The starting design is a 125-residue nanobody with no reliably predicted way of sitting on its target, a bacterial Peptidase S24/S26A/S26B/S26C domain-containing protein. All structures and binding changes here come from a model's assessment of each interface, not from measurement.

Target sequence: MKLTIPFYLHKAGAGFPSPATDYIEEDVDLNVHLIKNVPATFIIRVQGKSMTDVGIYDGDLLVIDRSLKPKNFSTVVANVHDELVVKSFVRSKDGQFLTSGSKNIEDKIIIGDESEVFIWGVVTYVIHSTY

Starting nanobody: EVQLVESGGGLVQPGGSLRLSCAASGFTFGLFSMSWVRQAPGKGLEWIGRISMFGRTKYNPSLKSLVTISRDNSKNTLYLQMNSLRAEDTATYYCAKEPGSPEVQIEGDPDETYWGQGTTVTVSS

The predicted pose of the binder on its target:
Amino acid sequence: MKLTIPFYLHKAGAGFPSPATDYIEEDVDLNVHLIKNVPATFIIRVQGKSMTDVGIYDGDLLVIDRSLKPKNFSTVVANVHDELVVKSFVRSKDGQFLTSGSKNIEDKIIIGDESEVFIWGVVTYVIHSTY
Amino acid sequence: EVQLVESGGGLVQPGGSLRLSCAASGFTFGLFSMSWVRQAPGKGLEWIGRISMFGRTKYNPSLKSLVTISRDNSKNTLYLQMNSLRAEDTATYYCAKEPGSPEVQIEGDPDETYWGQGTTVTVSS
Repeated sequence: MKLTIPFYLHKAGAGFPSPATDYIEEDVDLNVHLIKNVPATFIIRVQGKSMTDVGIYDGDLLVIDRSLKPKNFSTVVANVHDELVVKSFVRSKDGQFLTSGSKNIEDKIIIGDESEVFIWGVVTYVIHSTY
Repeated sequence: EVQLVESGGGLVQPGGSLRLSCAASGFTFGLFSMSWVRQAPGKGLEWIGRISMFGRTKYNPSLKSLVTISRDNSKNTLYLQMNSLRAEDTATYYCAKEPGSPEVQIEGDPDETYWGQGTTVTVSS
């Protein structure tokens, strides 16, 4: 089912505003916009408050793409001891690890003993209802 | 409409081997851990083991040398291989879908534990 919604773009600060270039009217299909690889895409709902310090709240929907490799500081869903958890991915010269993004930086989980800790997929979008 | 259908039970002689299957439908099989449980006649439920969505297994220590759990996510099927069967292994064997992770709910999939109807294994000469 195709559903397109008007999308308006206005560029602030352009020197001489032009109606044609300052207002770009496009229709947006959110499925096409949000989902780049359908077979690899999953939707999860977050339960709990472990990632609130990085803007992910209880009840949020996450769009997950399992075909992506994470970049440094990507939000990921990872398997940690047979449980899926939402974490931040960090890459350094000395290795790779997962953190909750908490002010308490001692919550690293090391990625390298691959049987029990590994990345399941990369979070590409967080959908947070403010209503 | 989660459905779990066990098969492969029957009569087997002591010392024999048997492979049970559990056909799953109604949920995204590859995203959930699965378990095997058995119940001998007149006894309580006994946990056999589990296999994570990624294939890692844990077993009841008393059964570890006798059983192997595997899964084929392309066929939505869970397996239990049992070897060196003894009369005390006579039981109804159930597969189970475990709940999802506490922090993560797979949208559109049930989060509860679901059980199959069971398949009966009798070990007798």

Residues are numbered sequentially along each chain, not by an antibody scheme. Each mutant makes one replacement in the parent, the best binder so far.

## Ile106 to Phe

Ile106, in the binder's CDR3 loop, has no dependable contacts to start from. Is the Phe mutant a stronger binder than the parent, or a weaker one?

It is predicted to be far stronger and becomes the parent. The nanobody now has a defined pose, with Phe106 against the target's Phe42, Ile44, Leu84 and Trp120. The broad aromatic ring probably anchors the loop on this hydrophobic patch.

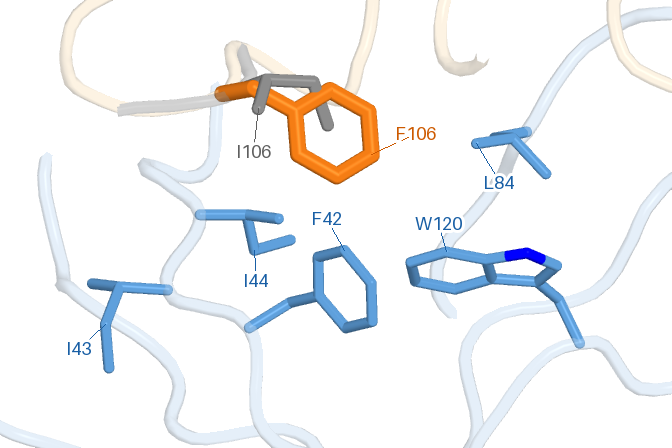
Ile106 (gray) to Phe (orange), with target residues Phe42, Ile44, Leu84 and Trp120 in blue. In every panel, a dashed line is a polar contact in that particular model; the discussion ignores those that don't recur across predictions.

## Gln105 to Asp

Gln105 in CDR3 pairs its backbone with that of target Arg45 and hydrogen-bonds to target Gln47. Would swapping in Asp be an upgrade for binding?

No, the model predicts a downgrade. Asp keeps the backbone pairing and rests against both residues, without the bond to Gln47. A short, charged side chain may be costly to shield from water here, even beside an arginine.

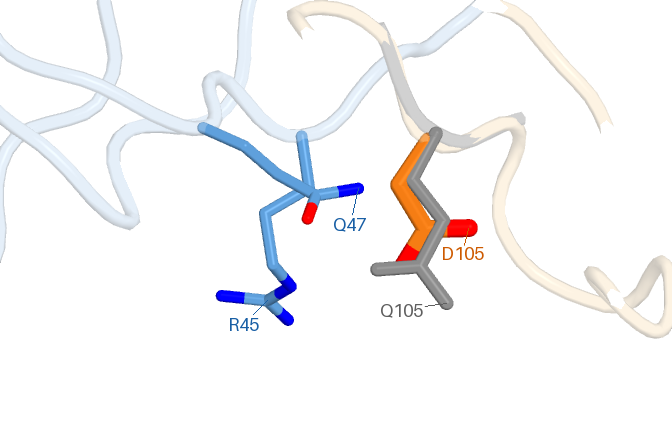
Gln105 to Asp, beside target Arg45 and Gln47.

## Phe54 to Met

Phe54 in CDR2 nestles against the target's Asn79, Leu84, Phe118 and Trp120. Does replacing it with Met sacrifice binding strength?

Yes, predicted strength drops. Met reaches only Phe118, which suggests that a flexible chain cannot cover this patch as the flat ring does.

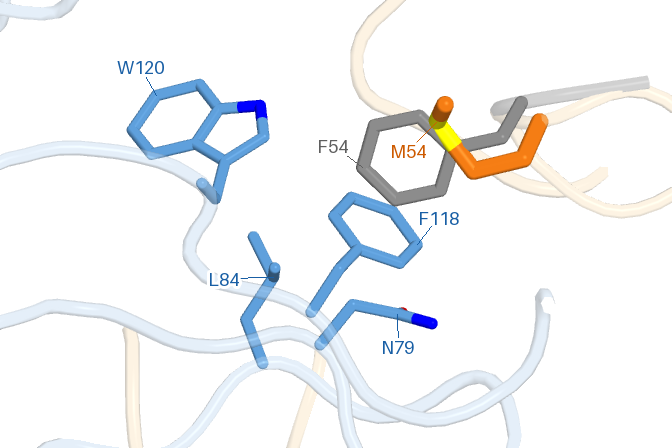
Phe54 to Met, among target Asn79, Leu84, Phe118 and Trp120.

## Ser101 to Ile

Ser101 in CDR3 touches target Glu83 and Leu84 and hydrogen-bonds to the Leu84 backbone. Would Ile leave the nanobody binding any differently?

Yes, far more weakly in the prediction, which no longer settles on a pose. Ile removes the hydroxyl and adds branched bulk, probably where the loop must approach the target closely.

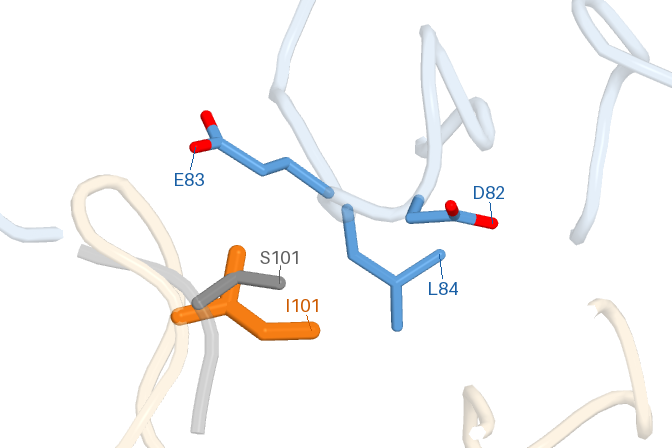
Ser101 to Ile, near target Asp82, Glu83 and Leu84.

## Pro102 to Asn

Pro102 in CDR3 leans on target Glu83. Would an Asn mutant outcompete the parent for the target?

No, it would be expected to lose. A hydrogen bond from its backbone to Glu83 takes the place of the packing. Proline's ring may help hold the loop in shape, a benefit the new bond would not replace.

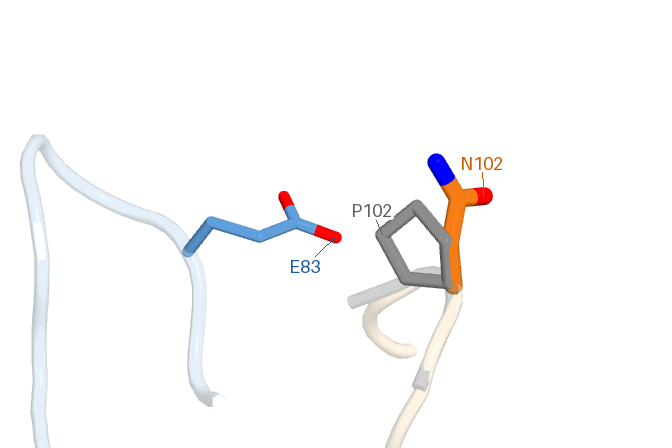
Pro102 to Asn, beside target Glu83.

## Gln105 to Ile

The parent's Gln105 still pairs with the backbone of target Arg45 and hydrogen-bonds to target Gln47. Does Ile here weaken binding?

No, it strengthens predicted binding and is carried forward. Ile keeps the backbone pairing and lies against Arg45 and Gln47, while the backbone of binder Pro102 picks up a bond to Gln47. Unlike Asp, it offers a nonpolar surface to these side chains and favors a strand shape, and either could explain the gain.

The gain comes despite losses. Binder Phe106 leaves target Phe42, and binder Glu107 loses its backbone bond with target Ile43 and its contact with target Leu61.

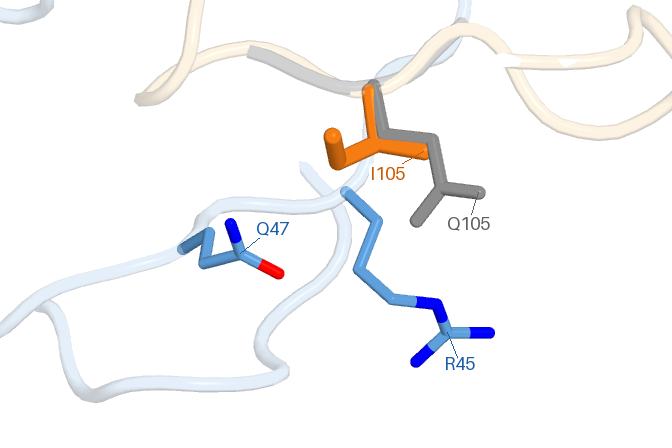
Gln105 to Ile, beside target Arg45 and Gln47.

## Arg50 to Ser

Arg50 in CDR2 forms a salt bridge with target Asp82. Which better describes the Ser mutant, stronger than the parent or weaker?

Neither: it is predicted to bind about equally, so the parent stays. Ser makes no lasting target contact, suggesting that the bridge adds little, as is common for charge pairs open to water.

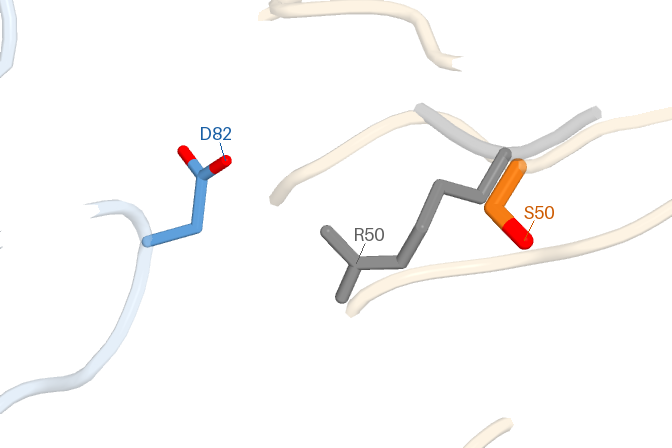
Arg50 to Ser, near target Asp82.

## Phe54 to Trp

Suppose Trp replaces binder Phe54, which covers target Asn79, Leu84, Phe118 and Trp120. Would that be an upgrade?

No, it is a computed downgrade. Trp retains those partners and adds a hydrogen bond to Asn79, so the contacts do not explain the result. Taken with Met, it hints that the site prefers the particular size and shape of Phe.

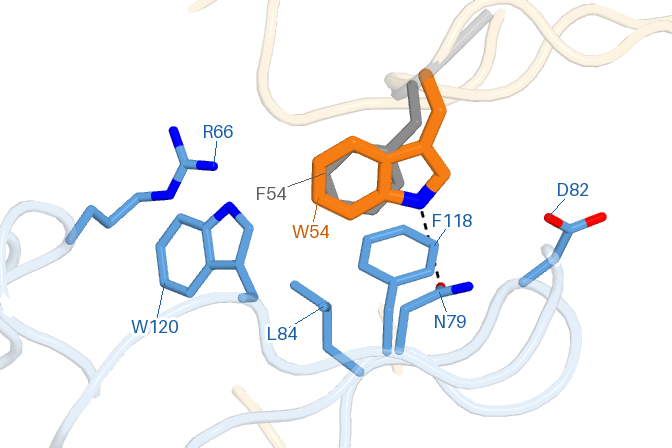
Phe54 to Trp, among target Asn79, Leu84, Phe118 and Trp120.

## Glu107 to Val

Glu107 in CDR3 lies against target Arg45 and forms a salt bridge with it. Does Val sacrifice binding strength?

No, predicted strength improves, and this mutant becomes the parent. Val restores the backbone bond with target Ile43 and contacts both Ile43 and Ile44. Binder Phe106 regains target Phe42, although binder Arg50 loses its bridge to target Asp82. Valine's preference for strands probably helps CDR3 line up along the target's own strand.

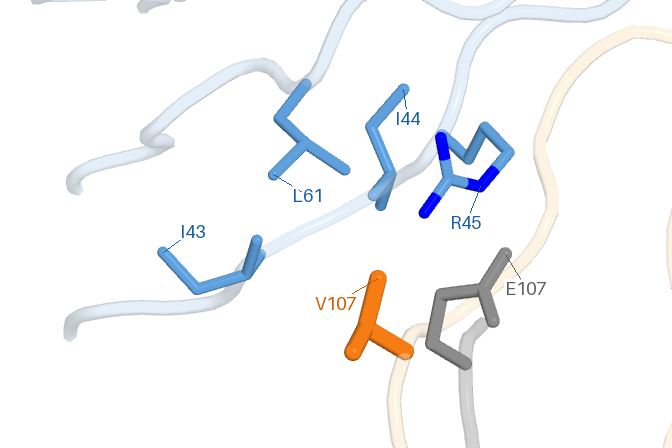
Glu107 to Val, with target Ile43, Ile44, Arg45 and Leu61.

## Glu112 to Asp

Glu112, farther along CDR3, has no persistent partner on the target. Would shortening it to Asp change binding?

No, modelled binding is essentially the same, and Glu stays. Asp keeps the charge and likewise finds no partner.

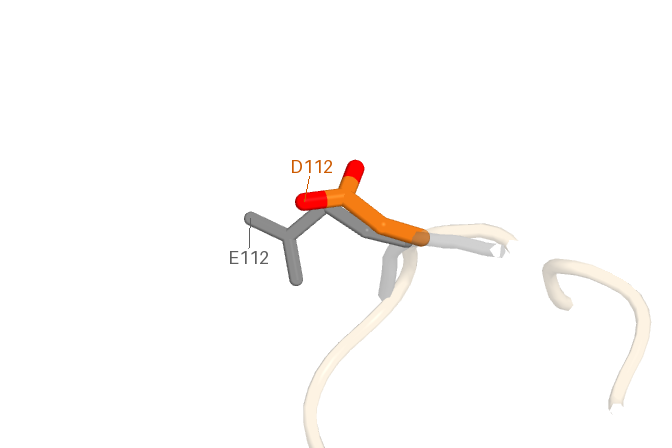
Glu112 to Asp, with no target residue close enough to draw.

## Gly30 to Ser

Gly30 in CDR1 makes no consistent contact with the target. Would the Ser mutant outcompete the parent?

Plausibly not, since the model has them evenly matched, and Gly is retained. The added side chain seems to have nothing on the target within reach.

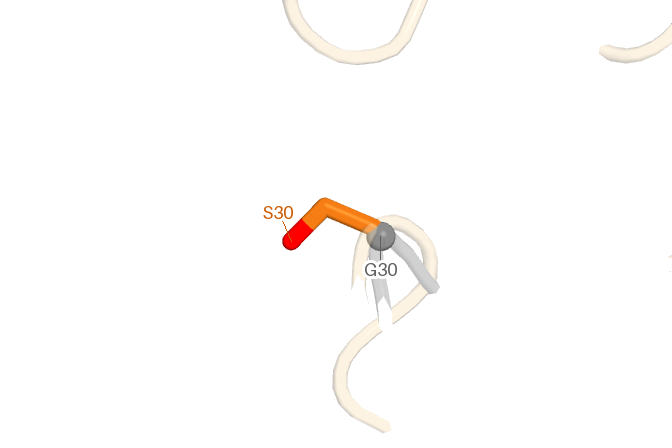
Gly30 to Ser, with no target residue near enough to show.

## Val104 to Leu

Val104 in CDR3 sits against target Ile44, Leu84 and Val85. Does Leu weaken binding?

Yes, predicted binding falls sharply. Leu keeps Ile44 and Leu84 but loses Val85. Binder Ser101 also stops touching target Glu83, and binder Glu103 loses its hydrogen bond to the backbone of target Val86. The longer, differently branched side chain probably fits poorly and displaces its neighbors.

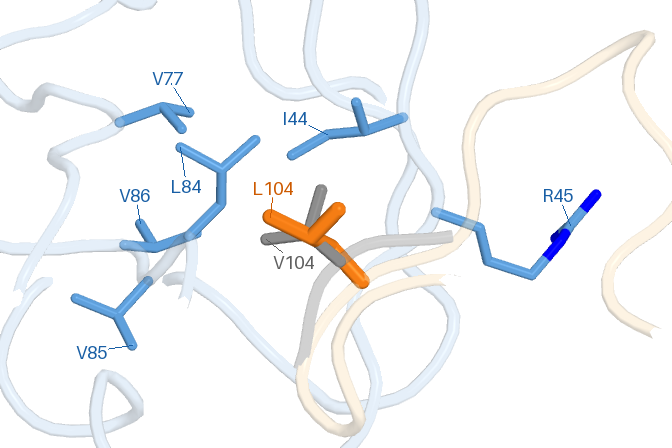
Val104 to Leu, among target Ile44, Leu84, Val85 and Val86.

## Phe106 to Leu

Binder Phe106 spans target Phe42, Ile44, Leu84 and Trp120. Is a Leu mutant the stronger binder, or the weaker?

It is much the weaker in the prediction. Leu only grazes target Ile43 and Ile44. Binder Glu103 loses its bond to target Val86, and the return of binder Arg50's bridge to target Asp82 does not compensate. Since Ile also fared poorly here, the patch appears to need the reach of a ring as well as hydrophobicity.

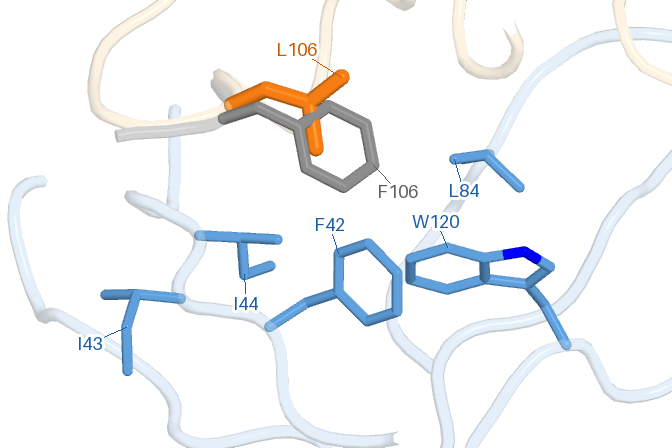
Phe106 to Leu, with target Phe42, Ile43, Ile44, Leu84 and Trp120.

## Ser101 to Val

Binder Ser101 still contacts target Glu83 and Leu84 and bonds to the latter's backbone. Would Val in its place be an upgrade?

No, it is a large predicted downgrade. Val touches both residues but lacks the hydrogen bond. Binder Met53, Val104 and Ile105 also lose their packing against target Trp120, Val85 and Arg45, respectively. The hydroxyl may therefore help seat the wider interface.

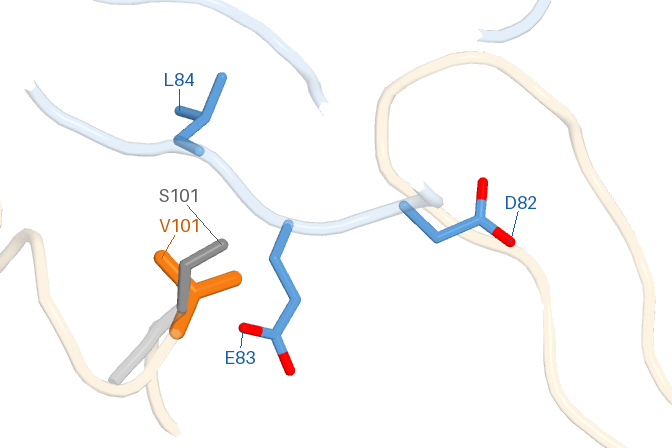
Ser101 to Val, near target Asp82, Glu83 and Leu84.

## Ser101 to Thr

Thr adds a methyl group to the same serine, which lies against target Glu83 and Leu84 and bonds to the Leu84 backbone. Does this sacrifice binding strength?

Yes, predicted strength falls, though less than with Val. Thr keeps the hydrogen bond and the Glu83 contact but no longer packs against Leu84. The bond seems to limit the damage, while the branch may prevent a close fit.

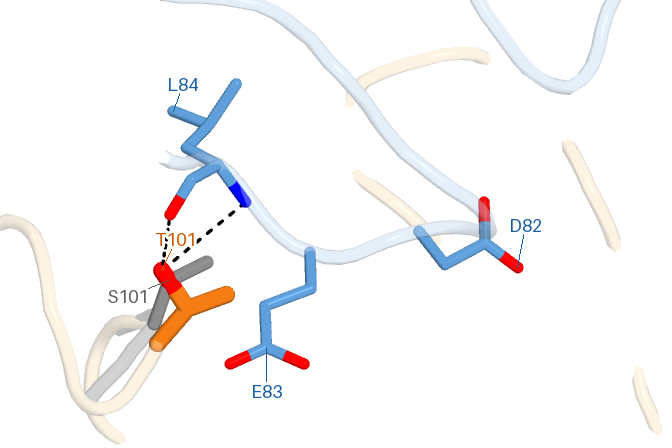
Ser101 to Thr, near target Asp82, Glu83 and Leu84.

## Ser101 to His

His puts a polar ring where binder Ser101 meets target Glu83 and Leu84. Would the nanobody bind any differently?

Yes, it is expected to bind more weakly. His preserves both contacts and the bond to the Leu84 backbone, and binder Ser52 gains contact with target Asp82. The contacts offer no clear cause, though every larger residue tried here falls short of Ser, suggesting limited room.

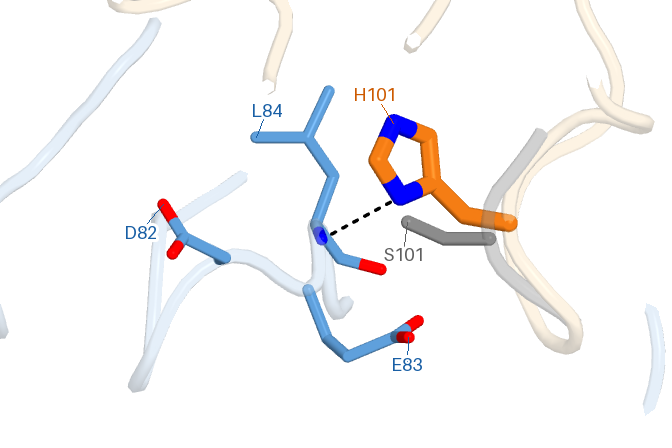
Ser101 to His, near target Asp82, Glu83 and Leu84.

## Leu31 to Tyr

Leu31 in CDR1 rests on target Phe42. Would a Tyr mutant outcompete the parent?

No, it is predicted to lose. Tyr still touches Phe42, but binder Phe106 no longer does, and binder Val107 loses its backbone bond and packing with target Ile43. The larger ring may crowd CDR3 away from that strand.

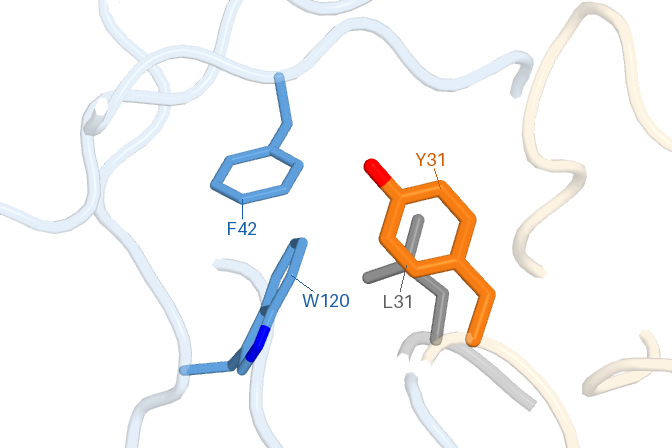
Leu31 to Tyr, near target Phe42 and Trp120.

## What this target wants

The best design overall combines Ile106 to Phe, Gln105 to Ile and Glu107 to Val. It is predicted to bind far better than the starting nanobody, with moderate confidence in the modelled interface.

Final sequence: EVQLVESGGGLVQPGGSLRLSCAASGFTFGLFSMSWVRQAPGKGLEWIGRISMFGRTKYNPSLKSLVTISRDNSKNTLYLQMNSLRAEDTATYYCAKEPGSPEVIFVGDPDETYWGQGTTVTVSS

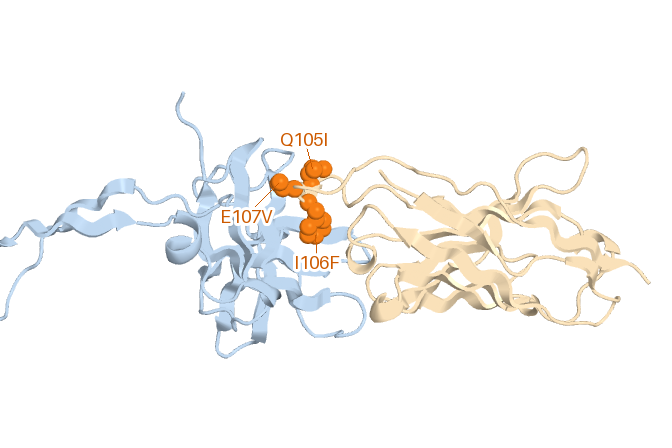
The final complex, with the target pale blue, the binder pale orange and the side chains of Ile105, Phe106 and Val107 as orange spheres.

The predictions favor a CDR3 that runs alongside the target's strand and adjoining loop, with binder Glu103, Ile105 and Val107 pairing backbones with target Gln47, Arg45 and Ile43. Nonpolar, beta-branched side chains suit positions 105 and 107. Phe at binder positions 106 and 54 covers the hydrophobic surface around target Leu84 and Trp120, flanked by binder Met53 and Leu31. Close fit appears to call for Val at 104, Pro at 102 and a small, hydrogen-bonding Ser at 101.

The predictions disfavor extra bulk at binder positions 31, 54, 101 and 104, loss of either Phe ring, and acidic side chains at 105 and 107. Salt bridges seem less decisive where tested: the one from binder Arg50 is dispensable, while those from binder Arg56 to target Asp82 and Glu116 remain untested. Above all, the model favors backbone pairing supported by well-fitted hydrophobic side chains.